The target is a DUF5615 domain-containing protein from Cyanophyceae: MTDEISVRLRDARPDDKIHLLLWDLPDETEILRIVHYNNAHHVNYRKNLLQRIHPGKSFLTLHHNLDTELNAIKSMCCGVDKQIILLEGFDCLITYLQVTPGSRITLFWKQLEETRKLEKLLWILLPQQLEPKNWPAERIKRIPSG

The starting design is an 83-residue minibinder: MLTNEEIADEIFEYAIDFGPSNKTMSKEERKIAHDILVKAVEDYKKEKGISSMSREELYEELKEQAEGNKYVIDVLKKRFGVN

In silico complex, binder last:
């Protein structure tokens, strides 16, 4: 195989803020190649979220739920040996916020963008169509769809 | 007028249309997500002081929520049969 995974995540700066990897419809094999190439810790946000949610409780409506999710993301950077985190499945939360009446998705994006002093270099995988409006271009990397 | 369950159904199908990770949910995960949405709808109605919501009212709320995002609005229009 002469083609290599060309996406380098480890050189991203500042390395204590959240970075976005915009990539449409990667399959599991493609994701694992990026994970292995960058020696990253792979996290599935959907599975983490659904494991934390108790049936019968309100999921979201107010900033308290947003603070919980922000803290969960920060916690994903703690206690891992590797220096890079690749977080997939985040579109589940974003689409939920987009579709839930009265949610504060714009505030949530702002809080994510303002997050600092992460213990590890965090890359969040998203489809390009879900790119937030005001995210700094220097913290975005795009994988062409093809 | 839509019941909370019907609203949650519409929202869930809408989320599937533009969230690729939603398409791979297991049957168990789908049930959890649906129950969360029902509760979110209940909480939203209480916060707004409303007792019911029509399908048209749901569309307008979701459109407002989209804040001009063309992709989200296009998916919403297709789901709700607008234009």
């Amino acid at each position: 195989m002469t083609d290599e995974i060309s996406v380098r995540l480890r050189d991203a700066r500042p390395d204590d803020k959240i970075h976005l990897l915009l990539w449409d419809l990667p399959d599991e094999t493609e994701i694992l190649r990026i994970v292995h190439y960058n020696n990253a810790h792979h996290v599935n946000y959907r599975k983490n979220l659904l494991q934390r949610i108790h049936p019968g409780k309100s999921f979201l409506t107010l900033h308290h739920n947003l603070d919980t999710e922000l803290n969960a993301i920060k916690s994903m950077c703690c206690g891992v040996d590797k220096q890079i985190i690749l977080l997939e499945g985040f579109d589940c939360l974003i689409t939920y916020l987009q579709v839930t009446p009265g949610s504060r998705i714009t505030l949530f994006w702002k809080q994510l963008e303002e997050t600092r002093k992460l213990e590890k270099l965090l890359w969040i995988l998203l489809p390009q169509q879900l790119e937030p409006k005001n995210w700094p271009a220097e913290r975005i990397k795009r994988i062409p769809s093809g | 007028m839509l019941t909370n369950e019907e609203i949650a159904d519409e929202i869930f199908e809408y989320a599937i249309d533009f969230g690729p990770s939603n398409k791979t949910m297991s049957k168990e995960e789908r049930k959890i997500a649906h129950d969360i949405l029902v509760k979110a709808v209940e909480d939203y109605k209480k916060e707004k002081g409303i007792s019911s919501m029509s399908r048209e009212e749901l569309y307008e709320e979701l459109k407002e929520q989209a804040e001009g995002n063309k992709y989200v609005i296009d998916v919403l229009k297709k789901r709700f049969g607008v234009n």

The binder lies across a helical stretch of the target that includes Asp91, Thr95, Tyr96, Gln98 and Val99, and across the following loop from Thr100 to Ser103. Target residues Arg46, Leu50 and Ile53 form another part of the site, as does a loop carrying Pro127, Gln129 and Leu130.

Every complex described here is a computed model, and every binding outcome is a prediction drawn from such models. Each mutant carries one change to the binder and is compared with the reference, the best design so far, which at first is the starting design.

## Mutant 1: N22K

Binder Asn22, in the loop after helix 1, hydrogen-bonds to target Thr95. Lysine here is predicted to destabilize the complex greatly. The mutant has no reliable docking arrangement, so its contacts cannot be read, but a long, charged side chain may fit poorly where a short amide served.

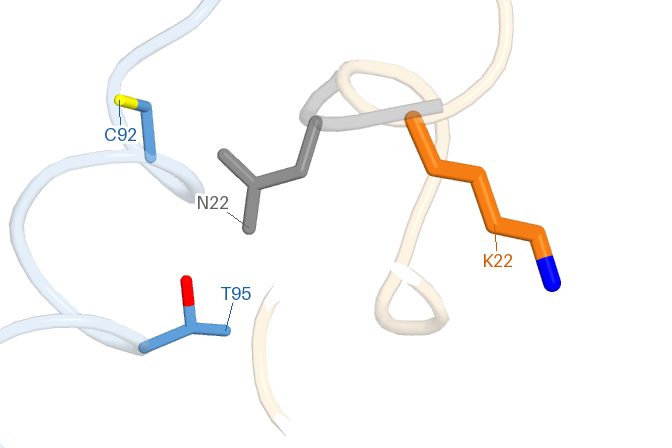
N22K is shown beside target Cys92 and Thr95, with the old side chain gray, the new one orange and target residues blue. In every panel, a dashed line is a polar contact in that particular model; some don't hold up in repeat predictions, and the text doesn't count them.

## Mutant 2: F18V

Phe18, in binder helix 1, rests against target Thr95, Gln98 and Leu130. The change to valine is predicted to stabilize the complex greatly, and this mutant becomes the reference. Val18 keeps only the Thr95 contact, while binder Tyr71 now reaches target Leu130 and binder Leu62 shifts from target Val99 to Pro101. Removing the bulky ring probably lets neighboring parts of the binder settle against the target.

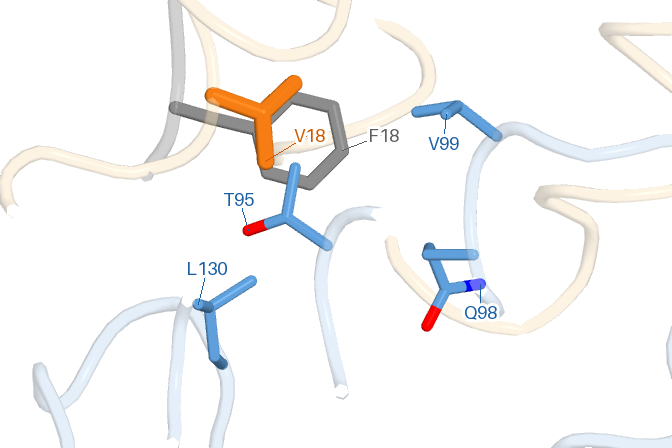
F18V is shown with target Thr95, Gln98, Val99 and Leu130.

## Mutant 3: L62F

Leu62, in binder helix 3, touches target Pro101. With phenylalanine, the prediction is a much less stable complex. The ring meets target Val99 instead, and binder Gln65 loses its hydrogen bond to the backbone of target Leu97 and its packing against Thr100 and Pro101. The added bulk seems to disturb the fit of helix 3 against the target loop.

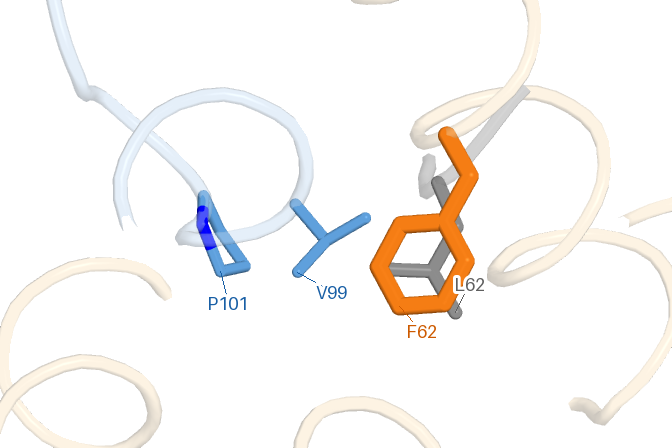
L62F appears with target Val99 and Pro101.

## Mutant 4: N69Y

Binder loop residue Asn69 hydrogen-bonds to the backbone of target Gln129. Tyrosine is predicted to destabilize the complex severely, and the binder can no longer be placed with confidence. A large ring probably cannot reproduce the close approach of the small amide.

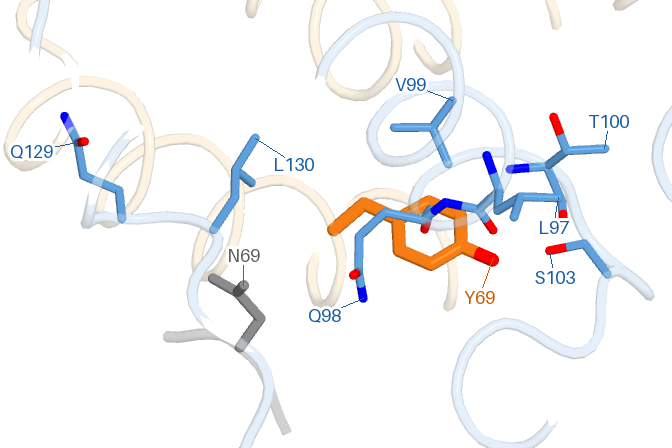
N69Y is overlaid on the reference pose, near target Gln98, Gln129 and Leu130.

## Mutant 5: Y71T

Tyr71, in binder helix 4, lies against target Gln129 and Leu130. Replacing it with threonine is predicted to destabilize the complex. Thr71 still touches Gln129 but loses Leu130, presumably because it is too short to cover both.

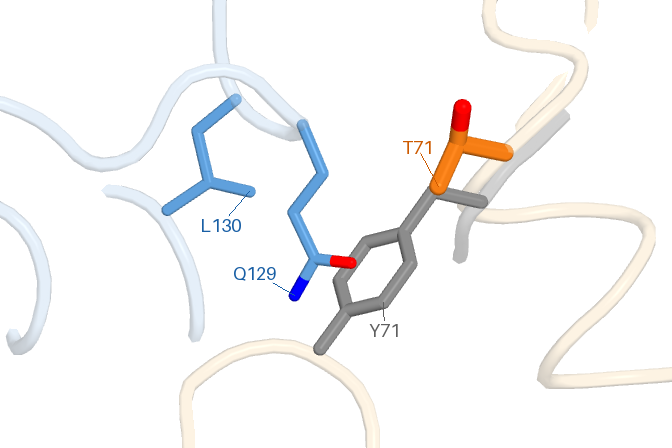
Y71T is drawn with target Gln129 and Leu130.

## Mutant 6: Y71K

The same binder tyrosine, spanning target Gln129 and Leu130, now becomes lysine. The modeled complex is less stable. Lys71 also keeps only Gln129, which suggests that length cannot substitute for the broad face of a ring.

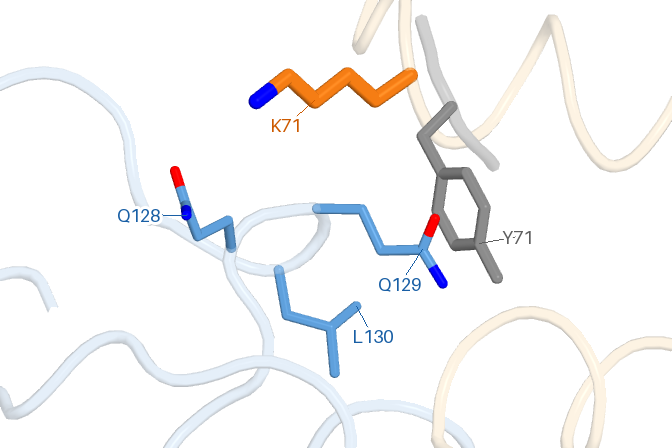
Y71K is shown beside target Gln128, Gln129 and Leu130.

## Mutant 7: Q65M

Gln65, in binder helix 3, hydrogen-bonds to the target backbone at Leu97, Gly102 and Ser103 and to the Ser103 side chain, while touching Thr100 and Pro101. Methionine is predicted to destabilize the complex greatly. Met65 contacts Pro101 and Ser103 but makes none of those bonds. An amide can both donate and accept hydrogen bonds, so a thioether of similar size likely leaves the loop's polar groups without a partner.

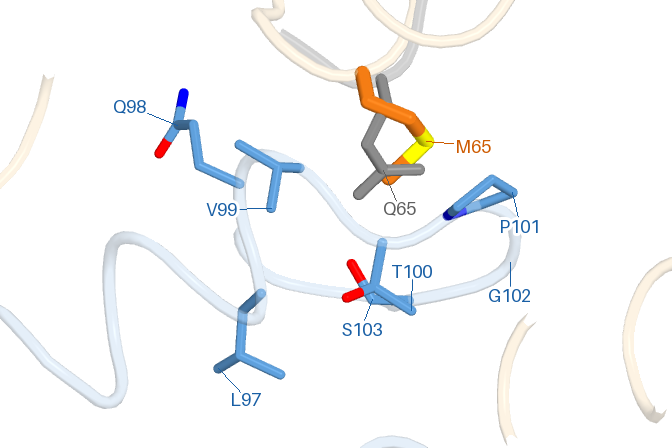
Q65M appears with target residues Leu97 through Ser103.

## Mutant 8: A40K

Ala40, in binder helix 2, only grazes target Thr61, Tyr96 and Thr100. A lysine at this position is predicted to destabilize the complex. Lys40 packs against these residues and hydrogen-bonds to target His63, but binder Gln65 loses its bond to the side chain of target Ser103, and binder Ile11 leaves target Val99. The new contacts may not repay these losses and the cost of partly burying a charge.

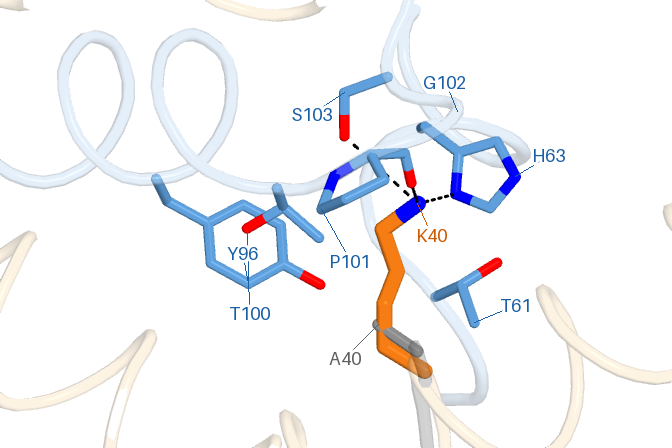
A40K is shown with target Thr61, His63, Tyr96 and Thr100.

## Mutant 9: Y71Q

Glutamine replaces binder Tyr71, whose ring covers target Gln129 and Leu130. A large destabilization is predicted. Gln71 adds a hydrogen bond to the Gln129 backbone but, like threonine and lysine, gives up Leu130. That shared loss points to the value of aromatic packing, although the contacts do not explain why glutamine fares worst.

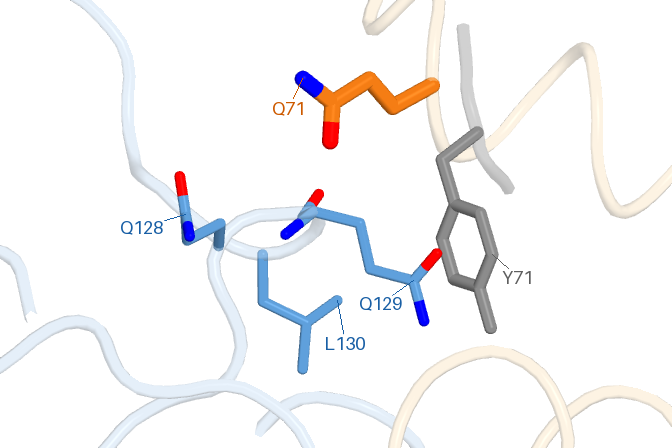
Y71Q is drawn beside target Gln128, Gln129 and Leu130.

## Mutant 10: G19F

Gly19, in the binder loop after helix 1, makes only slight contact with target Asp91 and Thr95. Phenylalanine is predicted to stabilize the complex, and the reference now carries F18V and G19F. The ring lies against target Asp91, Cys92 and Thr95, while binder Pro20 gains target Leu130 and the backbone of binder Thr24 bonds to target Arg46. The likely benefit is burial of helix surface that glycine leaves uncovered.

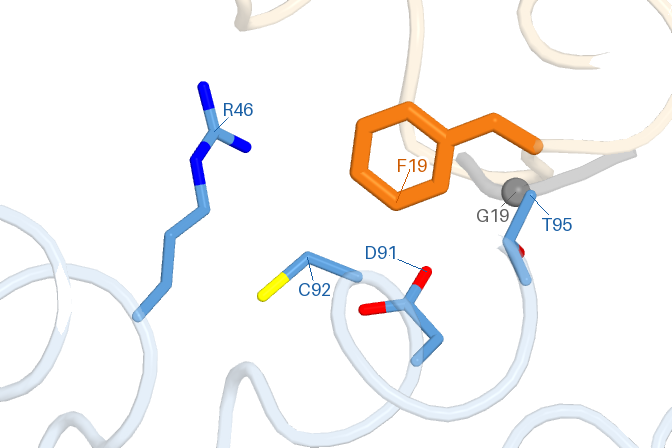
G19F appears with target Arg46, Asp91, Cys92 and Thr95.

## Mutant 11: E29L

Glu29, in binder helix 2, forms a salt bridge with target Arg46 and touches Leu50. The change to leucine is predicted to destabilize the complex sharply, and no dependable pose emerges. Leucine could offer a nonpolar surface to Leu50 but cannot pair with arginine, so the missing charge is the probable cause.

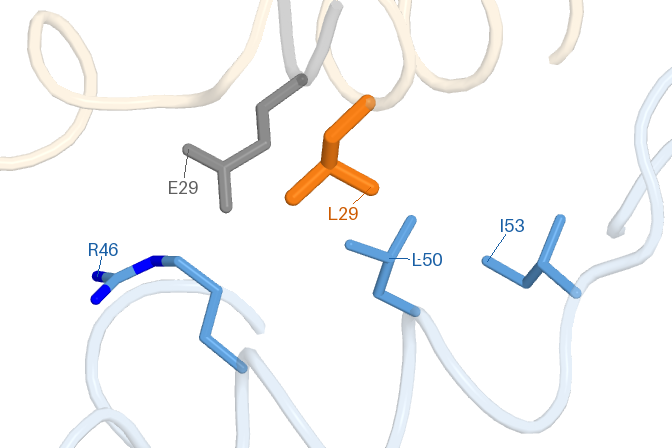
E29L is shown with target Arg46, Leu50 and Ile53.

## Mutant 12: L62Y

Binder Leu62, still against target Pro101, becomes tyrosine. The predicted complex is far less stable. Tyr62 moves onto target Val99 and bonds to its backbone, while binder Val18 and Phe19 both lose target Thr95. Phenylalanine also traded Pro101 for Val99, suggesting that an aromatic ring here shifts the binder out of its preferred position.

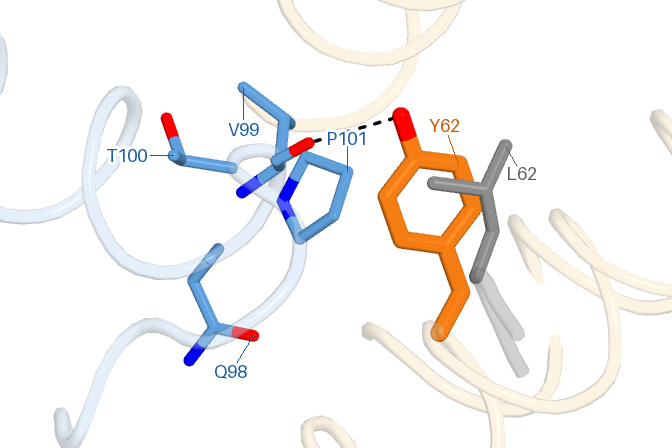
L62Y is drawn with target Gln98, Val99, Thr100 and Pro101.

## Mutant 13: Q65L

In the current reference, binder Gln65 bonds to the target backbone at Leu97, Thr100, Gly102 and Ser103. Leucine is predicted to destabilize the complex greatly. Leu65 touches target Gln98, Thr100 and Pro101, and its backbone bonds to Gln98, but the amide's network is gone. As with methionine, nonpolar packing appears to be a poor exchange for those hydrogen bonds.

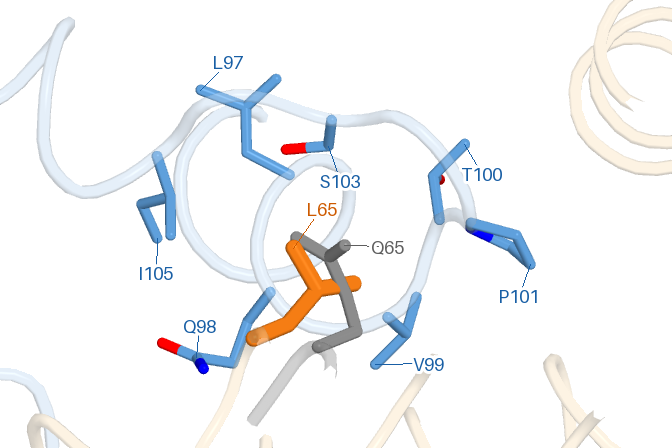
Q65L appears beside target Leu97, Gln98, Thr100, Pro101 and Ser103.

## Mutant 14: A15F

Ala15, in binder helix 1, touches target Val99. Enlarging it to phenylalanine is predicted to stabilize the complex, so A15F joins F18V and G19F in the reference. Phe15 keeps Val99 and extends to target Thr95 and Tyr96. The ring probably fills space over the target helix that a methyl group cannot reach.

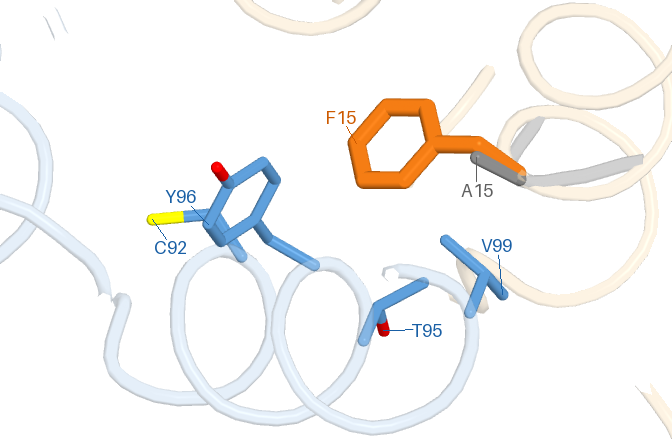
A15F is shown with target Cys92, Thr95, Tyr96 and Val99.

## Mutant 15: D43K

Asp43, in binder helix 2, just brushes target Phe59. Reversing its charge with lysine is predicted to destabilize the complex severely, leaving the binder's placement uncertain. So slight a contact does not explain the result, though longer-range electrostatics could contribute.

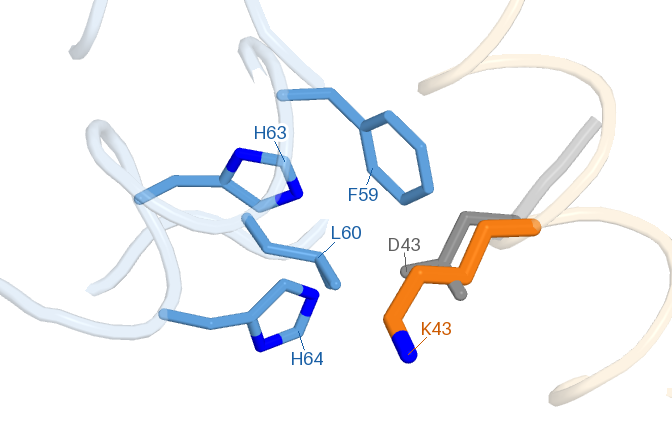
D43K is drawn with target Phe59, Leu60, His63 and His64.

## Mutant 16: Y44N

Tyr44, also in binder helix 2, lies over target Pro101 and Gly102. Asparagine brings a large predicted loss of stability, with no convincing bound arrangement. Aromatic rings pack well against proline and the exposed backbone of glycine, and a small amide probably cannot supply that surface.

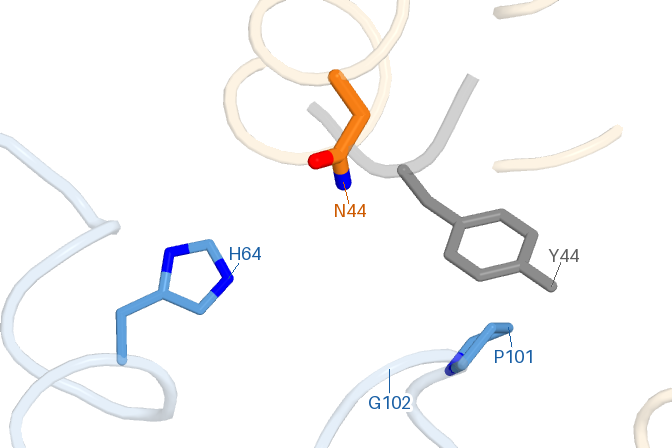
Y44N is overlaid on the reference pose, with target His64, Pro101 and Gly102.

## Mutant 17: E67T

Glu67, in the binder loop after helix 3, hydrogen-bonds to target Thr106. Threonine is predicted to destabilize the complex. Thr67 bonds to target Gln98 instead, and binder Phe19 exchanges target Arg46 and Cys92 for Leu25 and Pro127. The shorter side chain likely cannot reach Thr106, and its new bond may favor a poorer overall fit.

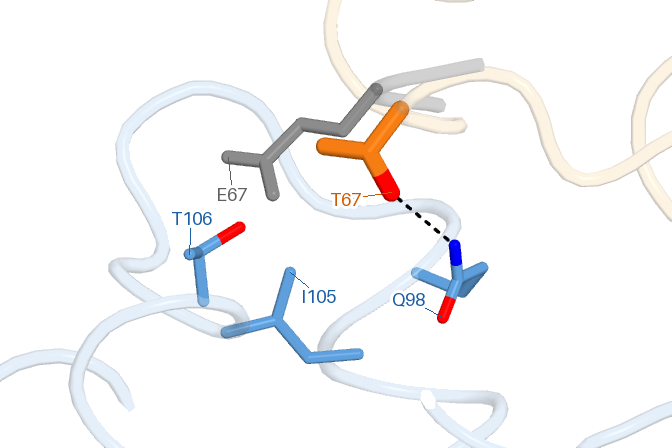
E67T appears with target Gln98, Ile105 and Thr106.

## Mutant 18: I36W

Ile36, in binder helix 2, sits against target Ile53 and Tyr96. With tryptophan, the complex is predicted to lose stability. Trp36 keeps those contacts and adds target Leu49 and Leu62, but binder Val18 loses target Val99, and binder Phe19 loses target Arg46 and Cys92. Making room for the indole may cost more elsewhere than it gains locally.

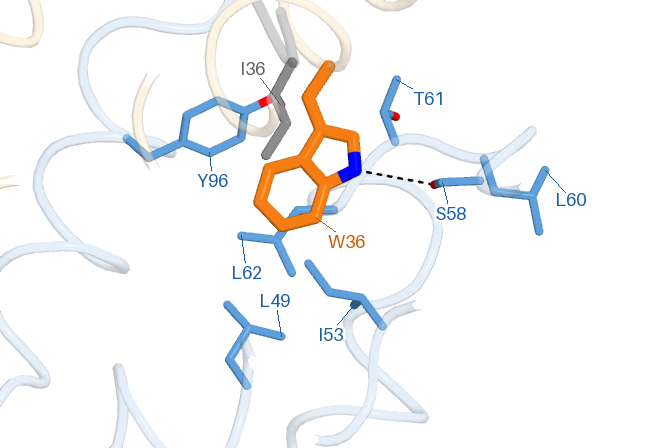
I36W is shown among target Leu49, Ile53, Leu62 and Tyr96.

## Mutant 19: L37M

Leu37, in binder helix 2, touches target Tyr96. Methionine is predicted to leave the stability of the complex essentially unchanged, and the reference keeps leucine. Met37 makes the same contact, so either of these similarly sized nonpolar side chains seems adequate.

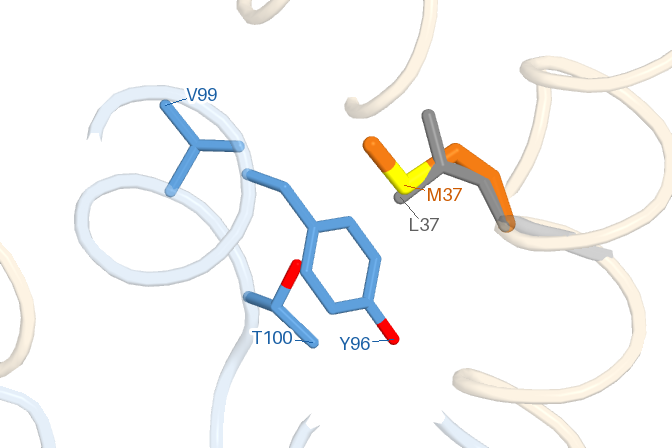
L37M is drawn with target Tyr96, Val99 and Thr100.

## What the target wants from a binder

The best design combines A15F, F18V and G19F and is predicted to form a far more stable complex than the starting design: MLTNEEIADEIFEYFIDVFPSNKTMSKEERKIAHDILVKAVEDYKKEKGISSMSREELYEELKEQAEGNKYVIDVLKKRFGVN

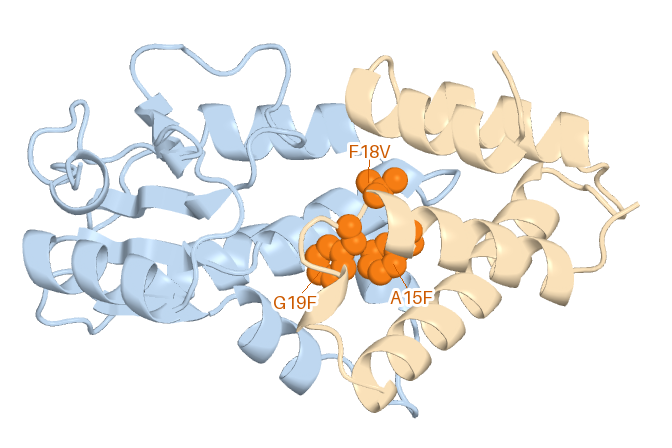
The whole final complex is shown with the target pale blue, the binder pale orange and the side chains changed by A15F, F18V and G19F as orange spheres.

The predictions favor nonpolar cover over the target helix from Asp91 to Val99, with phenylalanines at binder positions 15 and 19 and a compact valine at 18. They also favor keeping binder Tyr44 against target Pro101 and Gly102, and binder Tyr71 against target Gln129 and Leu130. Medium-sized nonpolar side chains suit binder positions 36, 37 and 62, with methionine tolerated at 37.

Among polar contacts, the models favor binder Gln65 bonding to the target backbone between Leu97 and Ser103, and binder Glu29 pairing with target Arg46. Binder Glu67 and Asn69, which reach target Thr106 and Gln129 respectively, are also preferred to the replacements tried. So are binder Asn22 and Asp43, although neither makes a notable contact in the final model.

The predictions argue against aromatic bulk at binder positions 18, 36, 62 and 69, lysine at 22, 40 and 43, nonpolar replacements at 29 and 65, and removal of the rings at 44 and 71. Larger side chains are predicted to help where alanine or glycine appears to leave room beside target Thr95, but extra contacts elsewhere can come at the expense of the existing fit.